Scientist: The target is a phasin domain-containing protein: MHQISEENVHLTFKHALLAKKHGDFVVAIGKRLQKHENLMVQEYGYSIEQYGKLIQYYATQSLMYSKLLMQGHHVADFYTKAVESRMMAAKVHSMAVSIYSRAIEETIDRVSDRMCLS

The starting nanobody, numbered sequentially along its chain, is: QVQLVESGGGSVQAGGSLRLSCAASGQTSSINIMGWFRQAPGKEREGVAALPVAVGTAYYADSVKGRFTVSLDNAKNTVYLQMNSLKPEDTALYYCAAETSGVISRRVPRVYDYWGQGTQVTVSA

Predicted starting complex, target first:
């Protein structure tokens, strides 16, 4: 059983803020990729944007519960929800990074195809 | 390998409801996205809904948002498409699809690795 400590409350808040920054960045990358000429890269960008919005959602949930804990509402359920929401944000962030790697590979493969056709 | 089998299609009058099912079998742990697509005669196949199974948040085409709901029964490896307030424009062959990399796509069906055979939905005026 984890005790709710002031240090643990501050850590959940710090991690929720970081997750929110990651979500913002992922959304921006997704939007930029959707401007690419390659249709597959555009679809990867759409997916990355949607995952970025999910990261923002989970990070905002984690931040909400972390703020309640900092205001003195030391309910074990709030701590659990703050941690679980942050973990979901991290999981979705990992999915977005994997898709970004595929978007980069698609642009590299397209350059290689042009060179082969020449 | 993953196999997908749709069911629940049929004929209904406008305003009615239908519930489609898609049962997945085989290496189902490899599935990251369950999707629904549809194809009307003379039109390109279009995405209807996508469900990332790990996070549970569904994504919908604008034309069906608010009327269609996707849900997952993990115990049965079955995804459902609840279709309410059906319109004649919803008439199409509906396909279940599975994707293994987590890519949500509504415009490029080639992204999806596995496909069912489709189930017909007909909505009369």
């Amino acid at each position: 059983m984890h005790q709710i400590s002031e240090e643990n409350v501050h850590l959940t808040f710090k991690h929720a803020l970081l997750a929110k920054k990651h979500g913002d960045f992922v959304v921006a990358i997704g939007k930029r990729l959707q401007k690419h000429e390659n249709l597959m890269v555009q679809e990867y960008g759409y997916s990355i944007e949607q995952y970025g919005k999910l990261i923002q959602y989970y990070a905002t949930q984690s931040l909400m519960y972390s703020k309640l804990l900092m205001q003195g509402h030391h309910v074990a359920d709030f701590y659990t929800k703050a941690v679980e929401s942050r973990m979901m944000a991290a999981k979705v962030h990992s999915m977005a990074v994997s898709i970004y790697s595929r978007a980069i590979e698609e642009t590299i493969d397209r350059v290689s195809d042009r060179m082969c056709l020449s | 390998q993953v196999q997908l089998v749709e069911s629940g299609g049929g004929s209904v009058q406008a305003g009615g409801s239908l519930r489609l099912s898609c049962a997945a079998s085989g290496q189902t742990s490899s599935i990251n996205i369950m999707g629904w697509f549809r194809q009307a005669p003379g039109k390109e196949r279009e995405g209807v809904a996508a469900l990332p199974v790990a996070v549970g948040t569904a994504y919908y085409a604008d034309s069906v948002k608010g009327r269609f709901t996707v849900s997952l029964d993990n115990a049965k490896n079955t995804v459902y498409l609840q279709m309410n307030s059906l319109k004649p424009e919803d008439t199409a062959l509906y396909y279940c699809a599975a994707e293994t990399s987590g890519v949500i796509s509504r415009r490029v069906p080639r992204v999806y690795d596995y496909w069912g055979q489709g189930t017909q939905v007909t909505v009369s005026a």

Colleague: All structures and binding effects here are computed predictions, with nothing measured experimentally.

Scientist: What does p.Tyr59Glu do in the binder's CDR2, where the tyrosine rests against target Gln50?

Colleague: The variant is predicted to bind worse. It has no reliable docked arrangement, so I can only infer that a charged carboxylate is a poor substitute for the ring's broad packing surface.

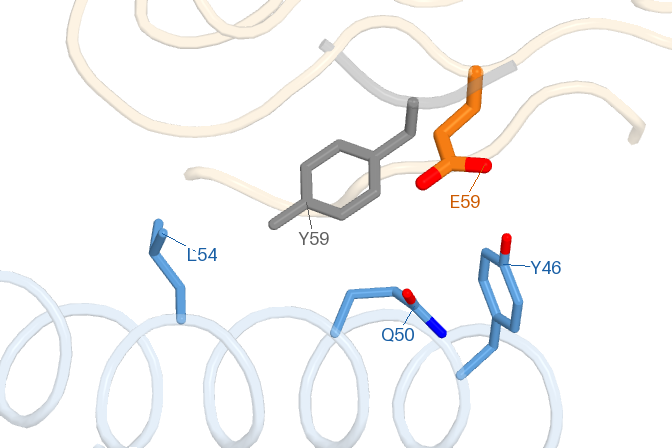
Binder mutation p.Tyr59Glu near target Tyr46, Gln50 and Leu54, with the old side chain gray, the new one orange and target residues blue. In every panel, a dashed line is a polar contact in that particular model; the text counts only contacts that most of the models share.

Scientist: Nearby, binder Thr57 touches target Leu54. What about p.Thr57Ile?

Colleague: Predicted affinity is about the same, so threonine stays. Isoleucine also meets Leu54, suggesting that either branched side chain supplies enough surface for this contact.

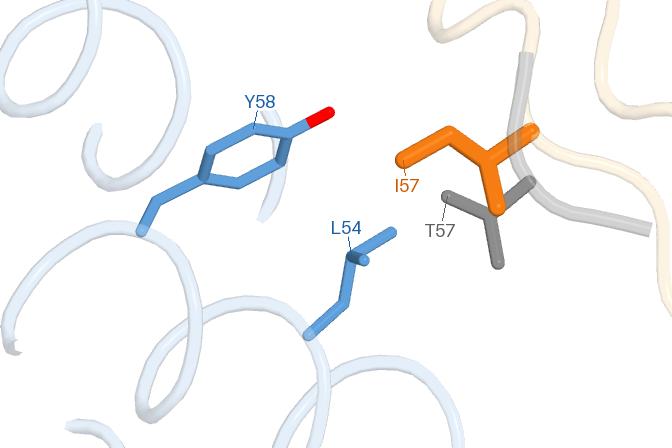
Binder mutation p.Thr57Ile beside target Leu54 and Tyr58.

Scientist: In CDR3, Val108 sits against target Leu39, Met40 and Glu43. How does p.Val108Trp fare?

Colleague: The modelled interaction gets weaker. Tryptophan's placement is uncertain, but its double ring may be too bulky for the space valine occupies.

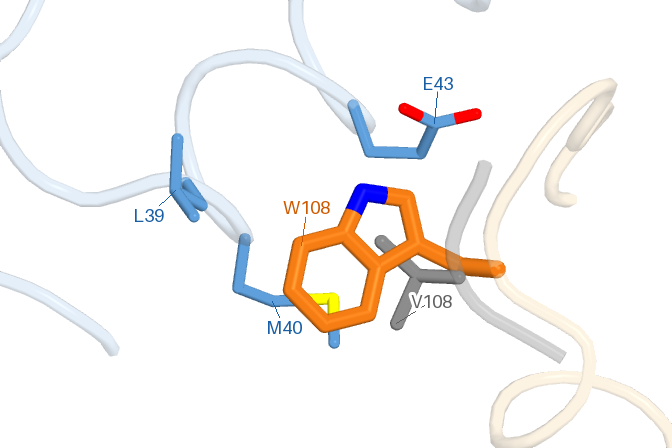
Binder mutation p.Val108Trp with target Leu39, Met40 and Glu43.

Scientist: Binder Ser101 hydrogen-bonds to target Arg102, and the backbone of binder Gly102 to target Tyr51. What happens with p.Ser101Thr and p.Gly102Ala together?

Colleague: That variant is a poorer predicted binder, with no dependable structure to explain why. Adding methyl groups at neighboring positions might disturb the loop in this sequence, though neither mutation can be blamed individually.

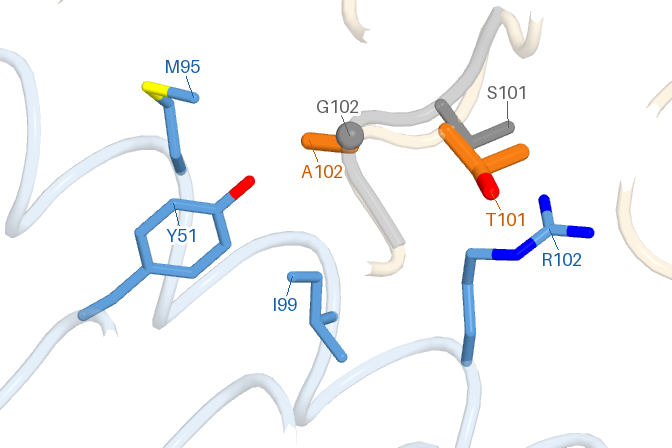
Binder mutations p.Ser101Thr and p.Gly102Ala near target Tyr51, Met95, Ile99 and Arg102.

Scientist: Back at binder Val108, against target Leu39, Met40 and Glu43, what does p.Val108Ile give?

Colleague: Predicted binding is essentially unchanged, and valine stays. Isoleucine keeps the Leu39 and Glu43 contacts, but both it and binder Arg110 lose contact with Met40. The site apparently tolerates a small increase in bulk without rewarding it.

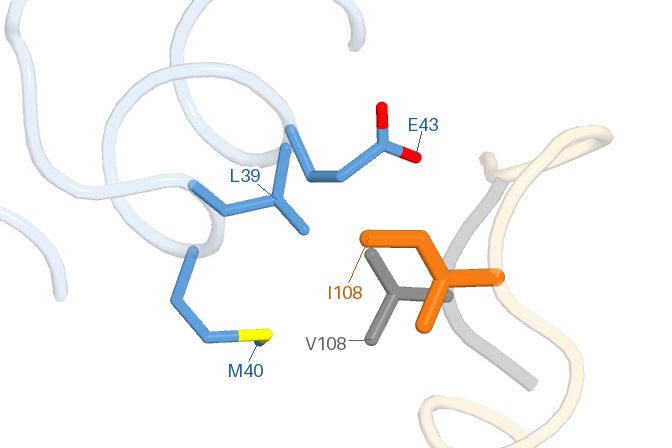
Binder mutation p.Val108Ile with target Leu39, Met40 and Glu43.

Scientist: And p.Arg110Leu, replacing the CDR3 arginine that lies against target Met40?

Colleague: Predicted affinity is lower, so the starting design remains the parent sequence. The new contacts are unclear. Since p.Val108Ile loses the same Met40 contact without a penalty, arginine may contribute something else, perhaps charge or support for the loop.

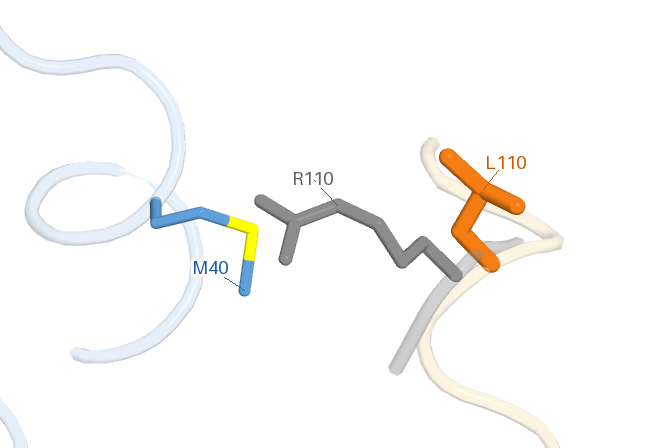
Binder mutation p.Arg110Leu beside target Met40.

Scientist: What about p.Glu99Ser with p.Ser101Thr? In CDR3, Glu99 only grazes target Arg102, while Ser101 hydrogen-bonds to it.

Colleague: This variant is predicted to bind better and becomes the parent sequence. Ser99 makes no consistent target contact, and Thr101 now packs against Arg102. Threonine's methyl may suit the arginine's hydrocarbon stem, or the smaller residue at 99 may ease the loop's fit. Their contributions cannot be separated.

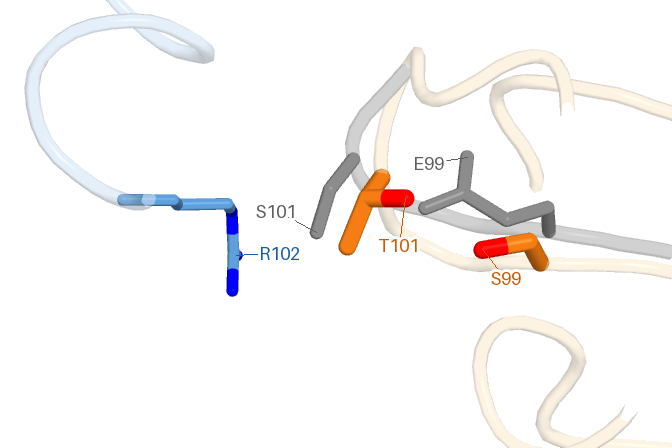
Binder mutations p.Glu99Ser and p.Ser101Thr near target Arg102.

Scientist: In that parent sequence, CDR2 Val55 contacts target Leu54 and Met88. What follows from p.Val55Glu?

Colleague: The modelled interaction weakens. Glutamate keeps Leu54 but loses Met88, and binder Pro52 leaves target Tyr51. Binder Arg106 gains a hydrogen bond to target Tyr46, but it and Arg107 lose backbone hydrogen bonds to target Glu43. A charge on this hydrophobic patch probably shifts the wider interface.

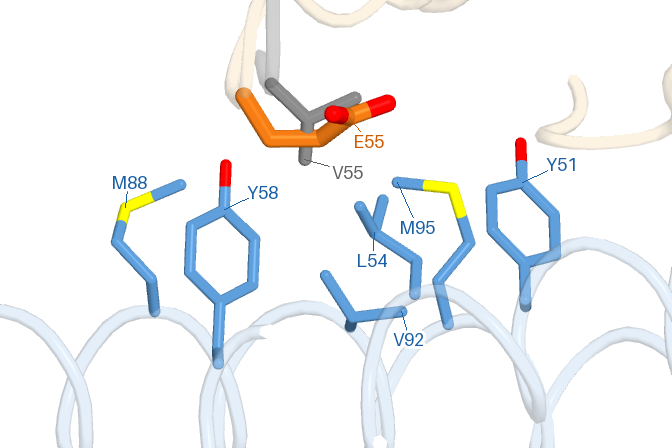
Binder mutation p.Val55Glu among target residues including Tyr51, Leu54, Met88 and Met95.

Scientist: CDR3 Val111 touches target Met40. How does p.Val111Ile compare?

Colleague: Predicted affinity is higher, and the mutation joins the parent sequence. Isoleucine touches the same methionine, so the contacts alone don't explain the gain. Its extra carbon may fit more snugly against that flexible, nonpolar side chain.

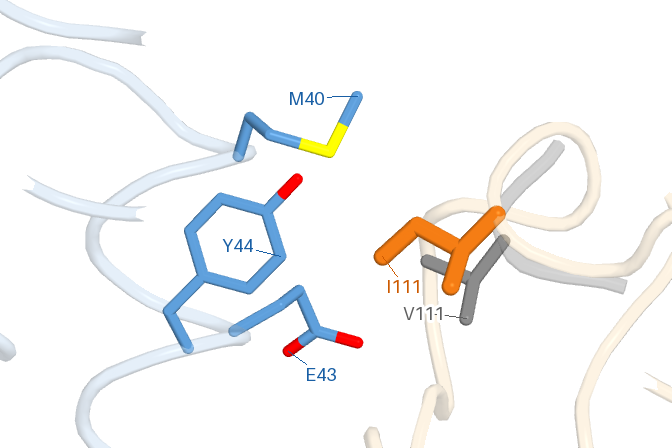
Binder mutation p.Val111Ile near target Met40, Glu43 and Tyr44.

Scientist: What does p.Gly102Ala do by itself now, with the glycine's backbone hydrogen-bonded to target Tyr51?

Colleague: It gives a better predicted binder and is carried forward. Alanine retains the hydrogen bond and adds packing against Tyr51, and it may also stiffen the loop. The earlier variant pairing it with Thr101 lacks Ser99 and Ile111, so the pair's effect seems to depend on the surrounding sequence.

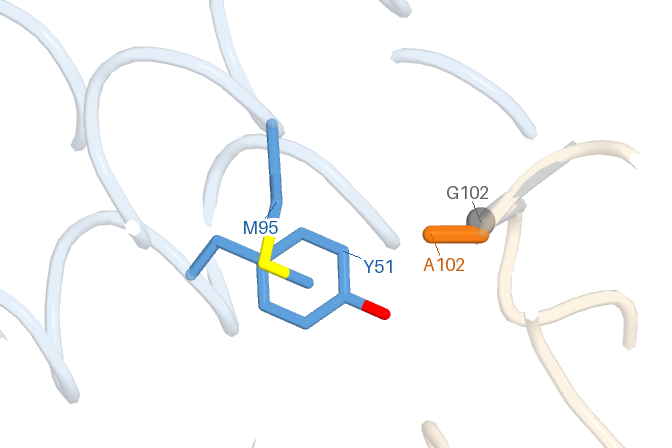
Binder mutation p.Gly102Ala beside target Tyr51 and Met95.

Scientist: Consider p.Ala102Val with p.Arg107Glu. Binder Ala102 has those Tyr51 contacts, while CDR3 Arg107 hydrogen-bonds to target Gln42 and holds target Glu43 through a salt bridge and a backbone hydrogen bond.

Colleague: The combination is predicted to bind worse. Val102 keeps its backbone bond but packs against target Met95 and Ile99 instead of Tyr51. Glu107 scarcely reaches Glu43. Binder Ile104 also loses target Tyr46 and Gln50, and binder Val108 loses target Leu39. Repulsion between the glutamates is plausible, although valine's bulk could contribute.

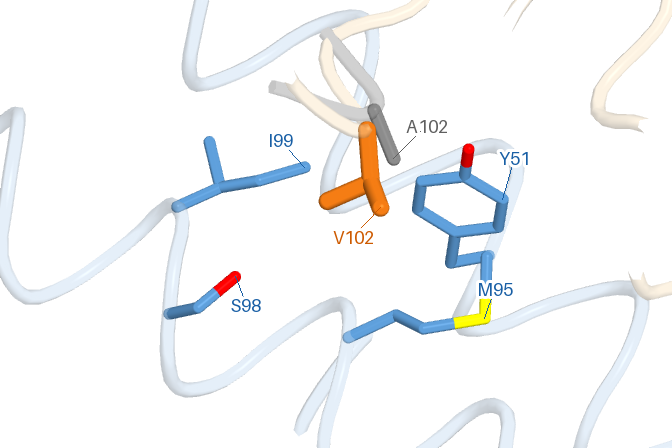
Binder mutation p.Ala102Val with target Tyr51, Met95, Ser98 and Ile99.

Scientist: How about p.Ala102Asn with p.Arg110Pro, where the alanine contacts target Tyr51 and the arginine target Met40?

Colleague: Predicted affinity drops. Asn102 keeps the Tyr51 contacts, reaches target Met95 and Ile99, and hydrogen-bonds to target Ser98, while binder Val55 gains Met95. However, Pro110 has no lasting target contact, binder Ile104 loses target Tyr46 and Gln50, and binder Arg107 loses its backbone bond to target Glu43. Either proline's rigidity or asparagine's size could displace the loop enough to outweigh the additions.

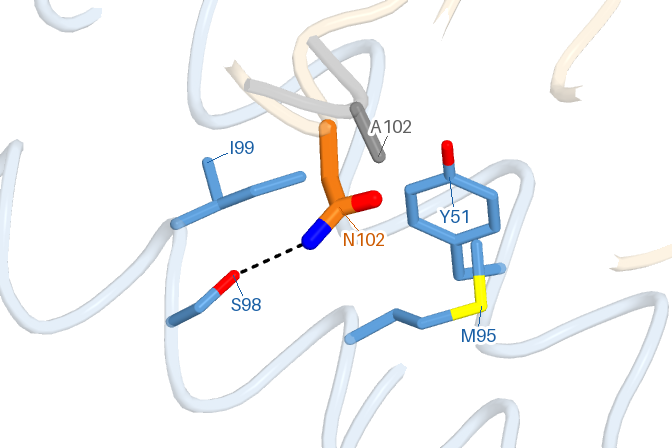
Binder mutation p.Ala102Asn with target Tyr51, Met95, Ser98 and Ile99.

Scientist: CDR3 Ile104 nestles among target Tyr46, Ser47, Gln50 and Tyr51, with a backbone hydrogen bond to Ser47. What does p.Ile104Thr do?

Colleague: The modelled interaction gets far weaker. Threonine keeps the backbone bond and adds a hydrogen bond to Ser47, but the packing disappears. Binder Arg106 loses its salt bridge to target Glu43, though binder Arg107 gains packing there, as binder Ala102 does on target Met95 and Ile99. A polar bond apparently cannot replace the hydrophobic bulk between the tyrosines.

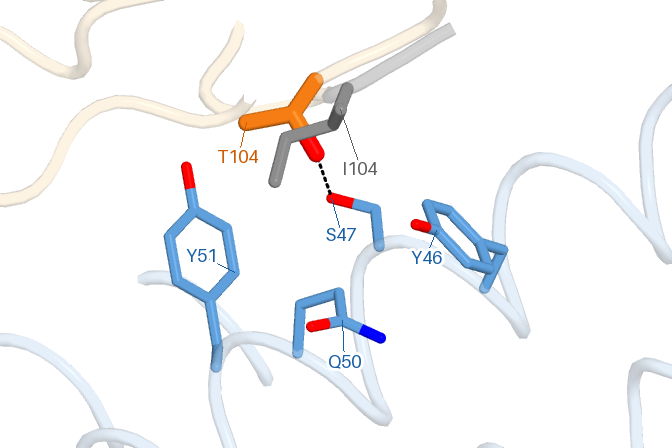
Binder mutation p.Ile104Thr among target Tyr46, Ser47, Gln50 and Tyr51.

Scientist: Binder Tyr59 lies against target Gln50 and Tyr51 in the current parent sequence. What about p.Tyr59Asp?

Colleague: That is a much poorer predicted binder. Aspartate instead touches and hydrogen-bonds to target Tyr46. Binder Pro52, Thr57 and Ile104 lose target Tyr51, Leu54 and Tyr46, respectively, while binder Val55 and Ala102 gain contacts around target Met95. Together with p.Tyr59Glu, this suggests that the ring helps seat CDR2 in a way acidic residues cannot.

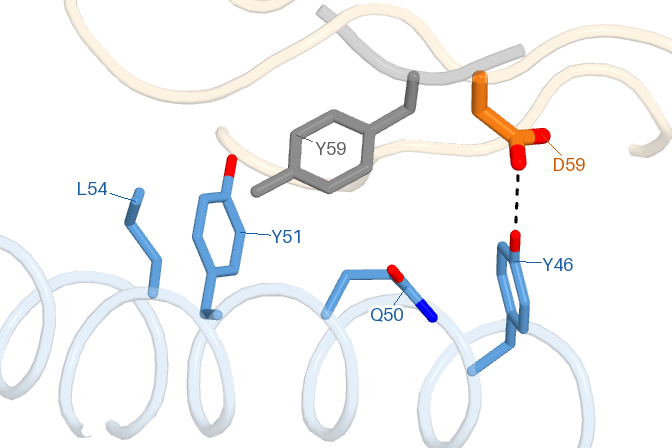
Binder mutation p.Tyr59Asp near target Tyr46, Gln50, Tyr51 and Leu54.

Scientist: And p.Thr101Ser with p.Arg107Asn? The threonine rests on target Arg102, and the binder's arginine bonds to target Gln42 and Glu43.

Colleague: Predicted affinity is lower, so neither is kept. Ser101 only brushes Arg102, and Asn107 hardly meets Glu43. Binder Ala102 trades packing on target Tyr51 for Met95, and binder Ile104 loses target Tyr46 and Gln50. Losing the salt bridge may matter, as with p.Arg107Glu, but neither variant isolates that position.

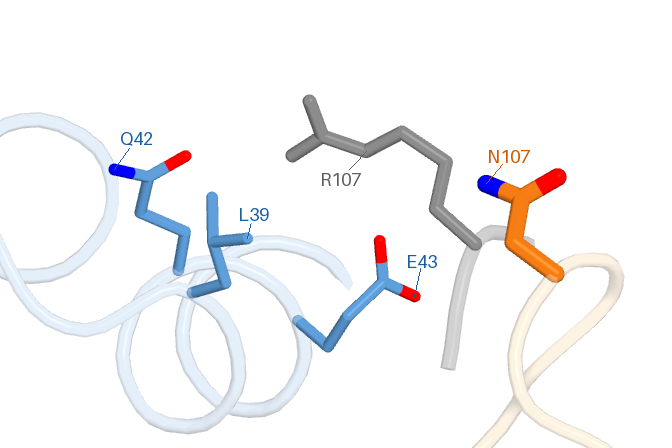
Binder mutation p.Arg107Asn near target Leu39, Gln42 and Glu43.

Scientist: Which design comes out best overall?

Colleague: The one carrying p.Glu99Ser, p.Ser101Thr, p.Gly102Ala and p.Val111Ile. It is predicted to bind far better than the starting nanobody, with a confidently modelled interface.

Its sequence is: QVQLVESGGGSVQAGGSLRLSCAASGQTSSINIMGWFRQAPGKEREGVAALPVAVGTAYYADSVKGRFTVSLDNAKNTVYLQMNSLKPEDTALYYCAASTTAVISRRVPRIYDYWGQGTQVTVSA

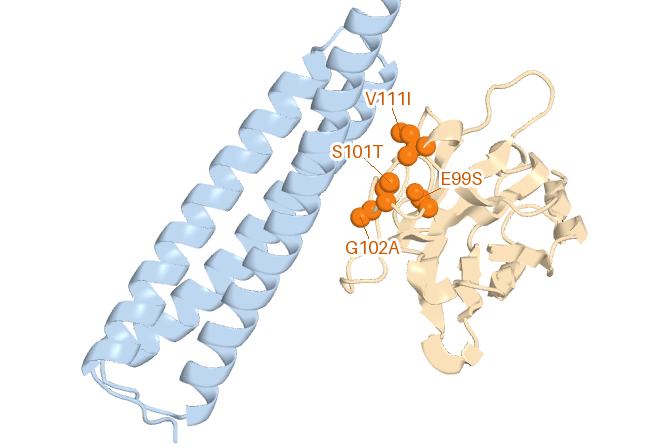
The whole final complex, with the target pale blue, the binder pale orange and side chains that differ from the start as orange spheres.

Scientist: What does this target want from a binder?

Colleague: The predictions favor close nonpolar packing along its helices, flanked by polar contacts. The strongest evidence is for hydrophobic Ile104 and aromatic Tyr59 on the binder, both against target Gln50 and Tyr51. Small Ala102 also suits Tyr51 in a loop carrying Ser99, Thr101 and Ile111. Binder Val55 and Thr57 cover target Leu54, while medium-sized aliphatic residues at binder 108 and 111 suit the patch around target Met40.

The predictions also favor keeping binder Arg110 and the polar stretch of Ser105, Arg106 and Arg107 facing target Glu43, although no variant isolates a residue of that stretch. They disfavor acids at binder 55 or 59, a small polar residue at 104 and tryptophan at 108. Residues larger than alanine at 102 are doubtful, though they appear only in paired mutations. New hydrogen bonds bring no predicted benefit in variants that give up the central packing.